# Editing a nanobody against dihydrolipoamide dehydrogenase

Target, dihydrolipoamide dehydrogenase: MQPYPFHFARQGVEYTIGKFPFAANSRAKCNNDTDGLVKVLADKHTDRLLGAHLIGPAAGELINEAALAMEYGASCEDVARVCHAHPTCSEAFREANLAAYFGKPINF

Starting nanobody (numbered sequentially, not by an antibody scheme): QVQLVESGGGLVQAGGSLRLSCAASGFTVRRNDMHWYRQAPGKEREWVAAINGGRPRPHYADSVKGRFTISRDNAKNTVYLQMNSLKPEDTAVYYCNVVRVINIFGPENYWGQGTQVTVSA

A model of the two together, with the target as the first chain:
Amino acid sequence: MQPYPFHFARQGVEYTIGKFPFAANSRAKCNNDTDGLVKVLADKHTDRLLGAHLIGPAAGELINEAALAMEYGASCEDVARVCHAHPTCSEAFREANLAAYFGKPINF
Amino acid sequence: QVQLVESGGGLVQAGGSLRLSCAASGFTVRRNDMHWYRQAPGKEREWVAAINGGRPRPHYADSVKGRFTISRDNAKNTVYLQMNSLKPEDTAVYYCNVVRVINIFGPENYWGQGTQVTVSA
């Protein structure tokens, strides 16, 4: 289930998006199961992980990592700093969080 | 029924200080990201500062960094914006905003009614 775009725009939540295609993930490539992507939403100002959308290999398993991270108030940086085992599909989730983190404005 | 009530605005001379408060009900500030925005007449709303829920990591717009400090009091369920070295350019209505993450697909947010800050030259 995806959040509605008008919901975010109307409420004024400013966010960045991080994406990572499973086509670029080592485990997915080894399994010849490369369709789909991970998309995460991060608060533009706080880096808080606001939402996650996963379509592809192991999406049902990976969504639980997203749920746990969000329950404990993780930022995208928090997820990206955690070692993810190689090669795993979960690296795609880490990479999406890293992409969202680097898209965040620098506080200078 | 989420509510945010801002207070502490007023008229102050340039170089002065004000402390804004945002009293929250219907949720806990400890668990939710809290933001301050401002809007000056004829201008678009501008983000000012935020504090994460959980571990309190403060964030500031470049225009206020070093002059403003955001903090929270979990026991009073209140967020503060300490504004020092105020400039006429800081004149605006200041709004408190909560961003709540209640499921994995997207956030909800809510706004207060605002408090006027006027900085005279």

All structures and binding outcomes here were computed, and none was measured in the laboratory.

## E108Y

E108Y ranked level with the starting design, which remained the reference. Neither glutamate nor tyrosine at this CDR3 position kept steady contact with the target. Elsewhere, binder Arg57 gained a hydrogen bond to target Ser75, while binder Arg31 lost its salt bridge to target Glu71.

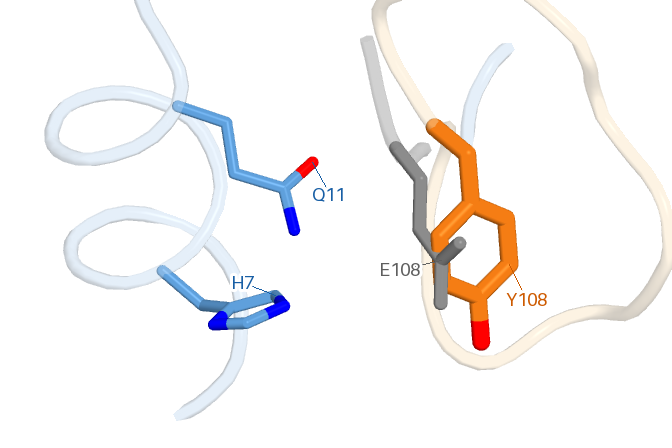
E108Y with target His7 and Gln11, showing the old side chain in gray, the new in orange and target residues in blue. Each close-up shows one of several predicted models, with close polar atoms joined by dashes; only those that persist from model to model count as bonds in the text.

## D33S and N103W

D33S with N103W left computed binding about unchanged. In CDR1, serine still touched target Thr46 but gave up aspartate's salt bridge to Arg48. In CDR3, Asn103 had only grazed the target, whereas tryptophan lay against its helical Ile63, Ala67 and Met70. The pose shifted and binder Ile104 lost its hold on target Ala52, Ile63 and Ala67, so one hydrophobic residue may simply have displaced another.

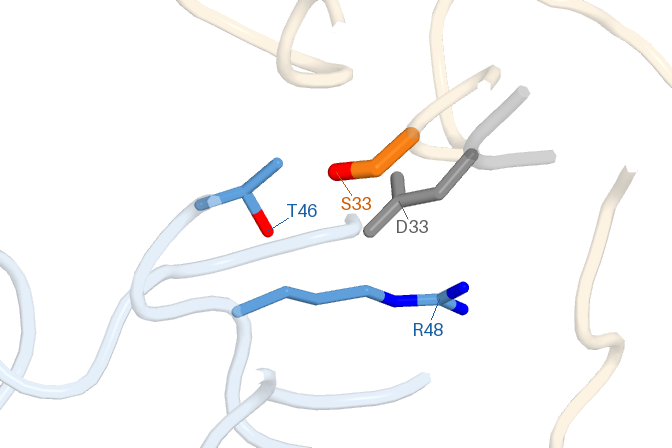
D33S with target Thr46 and Arg48.

## H35P and G106P

Together, H35P and G106P were predicted to destabilize the complex severely. His35 in CDR1 had hydrogen-bonded to target Asp43 and leaned on His45, while Gly106 in CDR3 had brushed target Leu50 and Gly51. The variant could not be placed reliably. Proline restricts the backbone and lacks an amide hydrogen, so either edit could have been responsible.

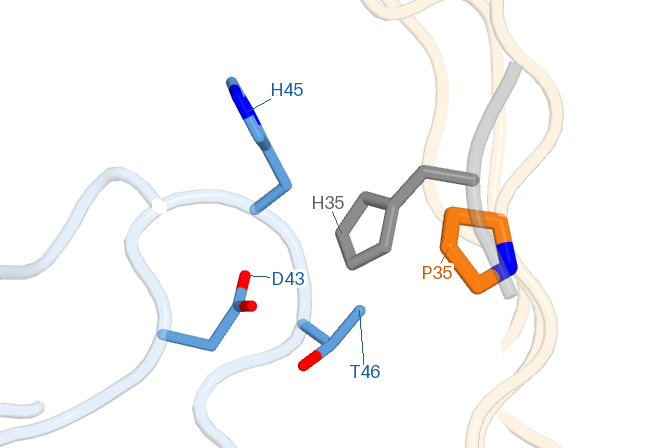
H35P with target Asp43, His45 and Thr46.

## R57N and P107D

The R57N and P107D variant ranked worse. CDR2 position 57 went from marginal contact to none that persisted. In CDR3, Pro107 had rested on target Phe8, Val13 and Leu50, but aspartate formed a salt bridge with target Arg10 instead, and the pose moved. A charge may suit that hydrophobic patch poorly, although P107D was never tested alone.

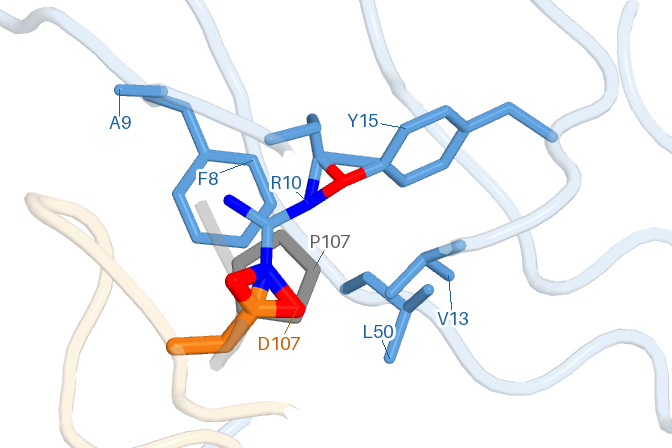
P107D with target Phe8, Arg10, Val13 and Leu50.

## R55K

R55K made no real difference in silico. Arg55 in CDR2 had formed a salt bridge with target Asp78, whereas lysine, despite its like charge, found no lasting partner. That bridge therefore seemed dispensable.

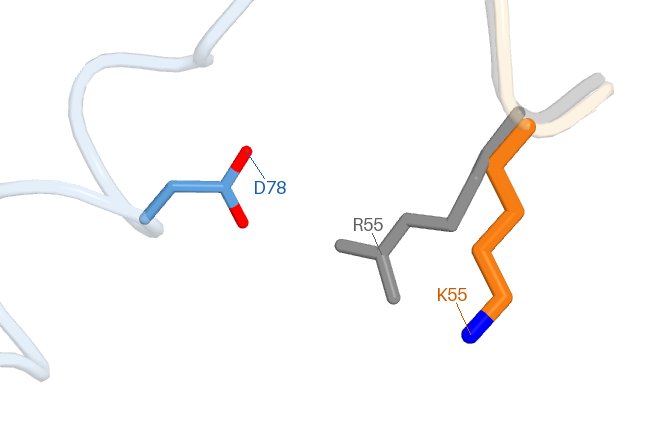
R55K with target Asp78.

## V99Y

V99Y came out even in the prediction. Valine in CDR3 had scarcely reached target Asp43 and Leu50. Tyrosine pressed against both, plus Val13, and hydrogen-bonded to the target's Glu14 backbone. There was evidently room for a ring, but the added contact brought no advantage.

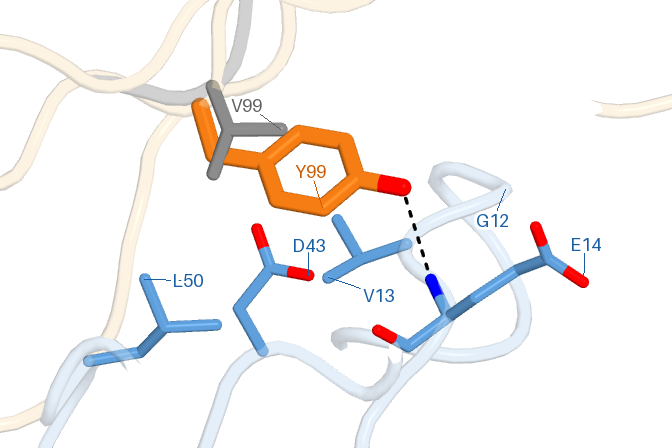
V99Y with target Val13, Glu14, Asp43 and Leu50.

## N52S and P107Y

Combining N52S and P107Y neither raised nor lowered computed binding appreciably. Serine in CDR2 lost asparagine's hydrogen bond to the target Thr46 backbone, and tyrosine kept only target Val13 among proline's partners. Proline was thus not essential at 107, at least in this pairing.

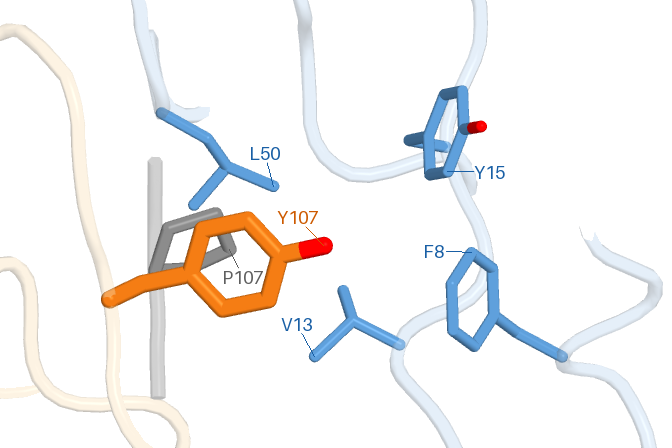
P107Y with target Phe8, Val13 and Leu50.

## A50Y

With A50Y, computed binding went down sharply. Ala50 in CDR2 had sat just within reach of target Thr46, and the tyrosine variant gave no trustworthy binding arrangement. The ring was probably too large for the space beside that target loop.

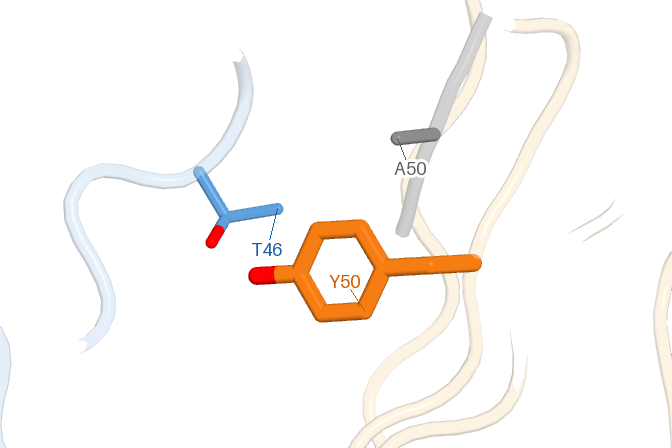
A50Y with target Thr46.

## V101I

V101I ranked alongside the reference. The longer CDR3 side chain preserved valine's hydrophobic contact with target Leu50 and Met70 and also reached Arg48, while binder Asn52 lost its hydrogen bond to target Thr46. The starting design was still the reference.

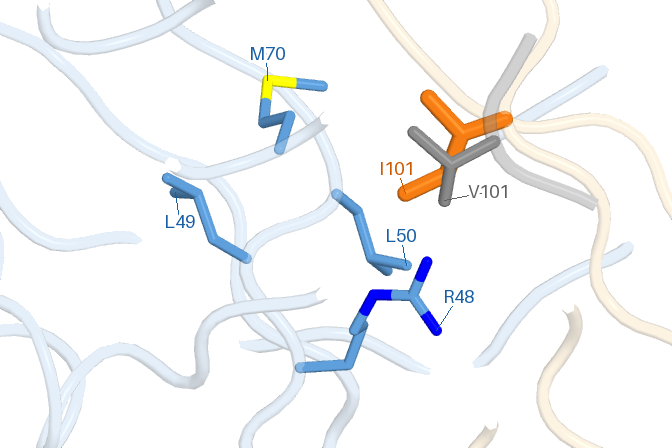
V101I with target Arg48, Leu50 and Met70.

## N109S

N109S outperformed the reference in silico and replaced it. Asn109 in CDR3 had hydrogen-bonded to the target Gln11 backbone and nestled against Gln11 and Val13. Serine kept only the hydrogen bond. The contacts did not explain the gain, though a smaller side chain may fit this loop more easily.

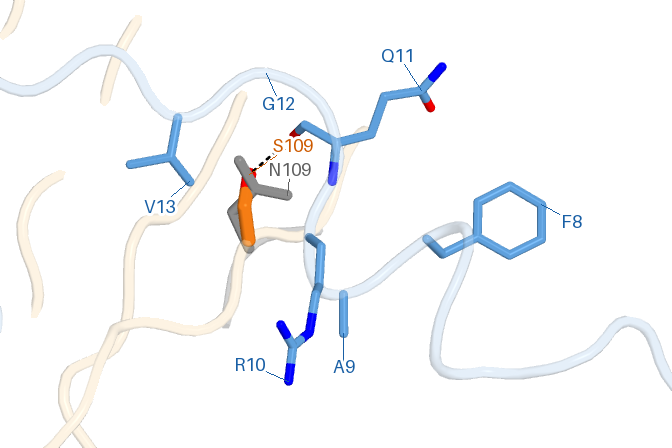
N109S with target Gln11, Gly12 and Val13.

## R31E and V101S

R31E with V101S came out behind in the prediction. Reversing the charge in CDR1 removed the salt bridge to target Glu71. Serine at 101 hydrogen-bonded to the target Leu50 backbone but surrendered valine's contacts with Arg48, Leu50 and Met70. The E108Y variant had lost the same bridge harmlessly, which hinted at lost hydrophobic contact or new charge repulsion as the cause.

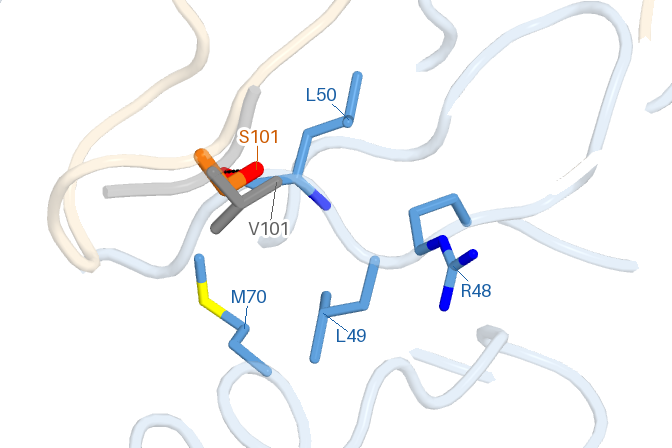
V101S with target Arg48, Leu50 and Met70.

## F105Y

F105Y left the ranking essentially unchanged. Like phenylalanine, this CDR3 tyrosine lay against target His53 and hydrogen-bonded to it through its own backbone. It also touched target Tyr4, with no evident benefit.

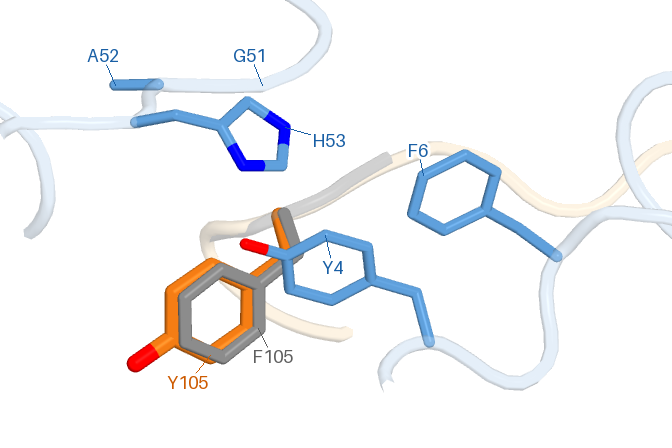
F105Y with target Tyr4 and His53.

## N52T and G54I

N52T and G54I together were predicted to stabilize the complex, and this variant became the reference, retaining N109S. Asn52 had by now only skimmed target Thr46 and Arg48, whereas threonine settled against Thr46. Gly54 had lacked a steady partner, but isoleucine covered target Tyr72 and Gly73. Binder Asp33 lost both its hydrogen bond to target Thr46 and its unfavorable closeness to Asp43. Better nonpolar contact from CDR2 plausibly helped, though neither edit was isolated.

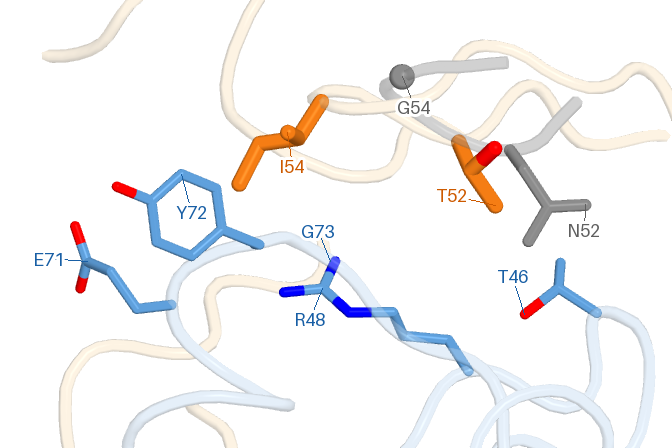
G54I and N52T with target Thr46, Arg48, Tyr72 and Gly73.

## V101I and F105Y

Pairing V101I with F105Y produced a tie with the new reference. Isoleucine retained target Arg48 and Leu50 but not Met70, and tyrosine reproduced phenylalanine's contacts with target His53. These conservative edits were as neutral together as they had been apart.

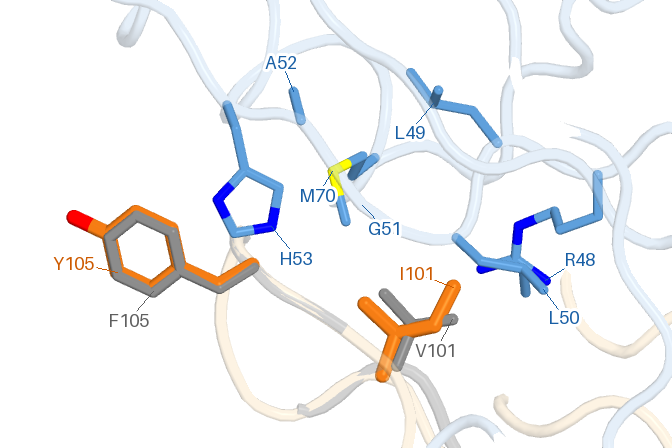
F105Y and V101I with target Arg48, Leu50, His53 and Met70.

## V99I and F105Y

Computed binding held steady with V99I and F105Y. Isoleucine touched target Val13 just as valine did in the reference, and tyrosine maintained the interaction with target His53. Neither slightly larger side chain found a new partner.

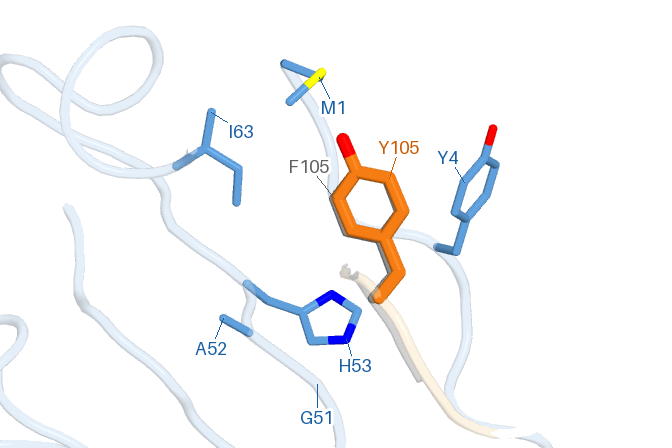
F105Y with target Gly51, Ala52 and His53.

## I54N and H59S

The I54N and H59S variant underperformed in silico. Asparagine exchanged isoleucine's contact with target Tyr72 and Gly73 for a hydrogen bond to the Tyr72 backbone. Also in CDR2, serine lost histidine's contact with target Thr46 and merely brushed His45. Binder Asp33 regained its hydrogen bond to target Thr46, but such polar gains apparently could not offset the surface lost across both edits.

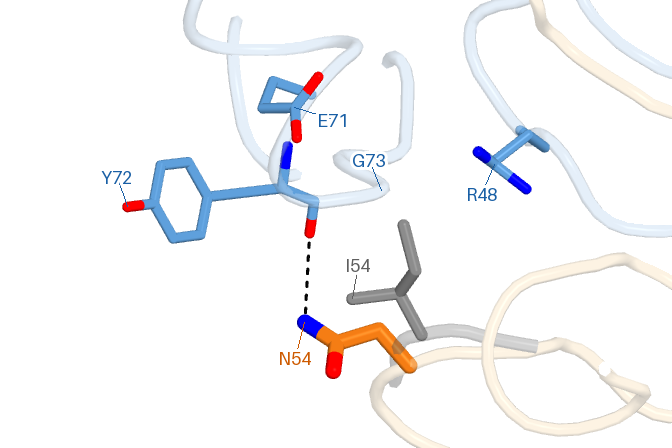
I54N with target Tyr72 and Gly73.

## S109T

S109T ranked no better or worse. Threonine leaned on target Gly12 and Val13 in place of serine's hydrogen bond to the Gln11 backbone, and framework Trp111 lost its own bond to that backbone. Nonpolar contact may have compensated, and Ser109 stayed in the reference.

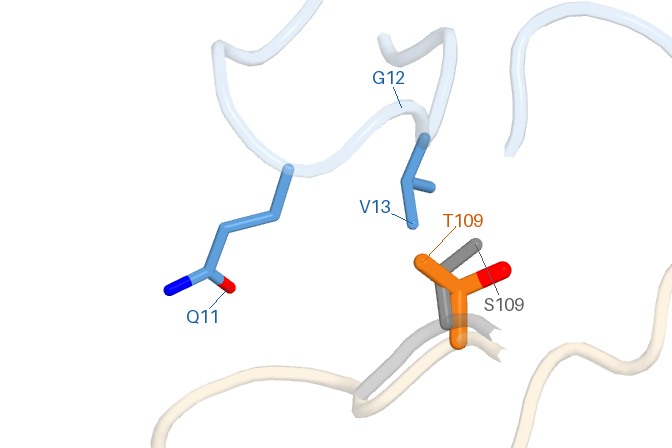
S109T with target Gln11, Gly12 and Val13.

## F105Y

Tried alone on the current reference, F105Y again came out even in the prediction. Both the ring contact and the backbone hydrogen bond with target His53 persisted, suggesting that the extra hydroxyl contributed little.

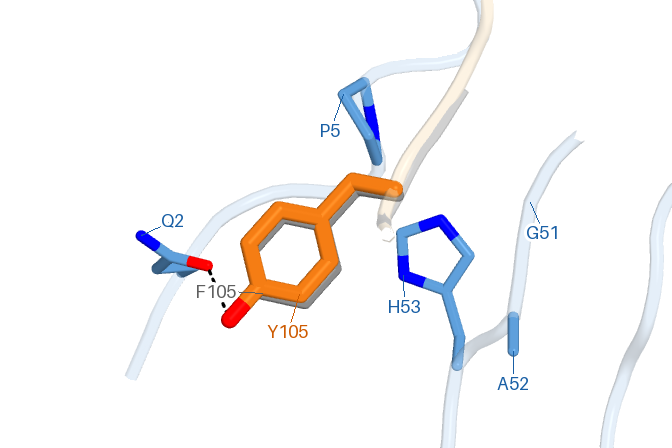
F105Y with target Gly51, Ala52 and His53.

## E108V

E108V had no clear effect on computed binding. Glutamate had lacked a stable partner, and valine only grazed target Ala9. As with tyrosine earlier, this position seemed to lie outside the working interface.

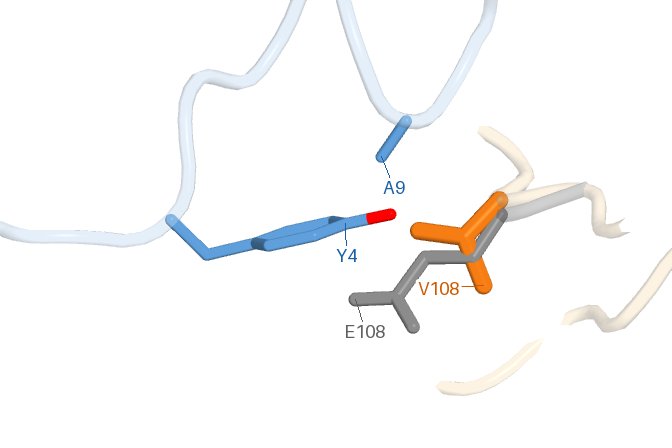
E108V with target Tyr4 and Ala9.

## The final design

The best design carried N52T, G54I and N109S. It ranked far better than the start, and its interface was predicted with confidence.

Final nanobody: QVQLVESGGGLVQAGGSLRLSCAASGFTVRRNDMHWYRQAPGKEREWVAAITGIRPRPHYADSVKGRFTISRDNAKNTVYLQMNSLKPEDTAVYYCNVVRVINIFGPESYWGQGTQVTVSA

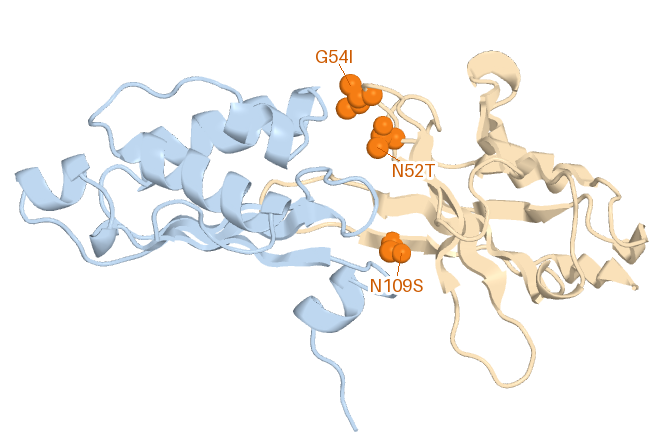
The final complex, with the target in pale blue, the binder in pale orange and side chains differing from the start as orange spheres.

## What this target wants from a binder

The predictions favored a hydrophobic CDR3. Binder Val101 lay on target Leu50 and Met70, and Ile104 met target Ile63, Ala67 and Met70 while pairing with the Ala52 backbone, although Ile104 itself was never edited. Valine or isoleucine served at 101, either phenylalanine or tyrosine at 105 against target His53, and small serine or threonine at 109 beside the target's Gln11 loop.

In CDR2, the favored combination was Thr52 and His59 against target Thr46, with nonpolar Ile54 over target Tyr72 and Gly73. Polar contacts completed the modelled interface, including binder His35 with target Asp43, Tyr37 with target Glu14, and salt bridges from Arg31, Asp33, Arg55 and Arg57, some of which could be lost without evident cost.

The predictions argued most strongly against tyrosine at binder position 50 and the proline pair at 35 and 106. They also disfavored variants that traded nonpolar contact at 54, 101 or 107 for a hydrogen bond or salt bridge, though each carried a second edit. Extra contact alone, as with Tyr99, did not ensure better predicted binding.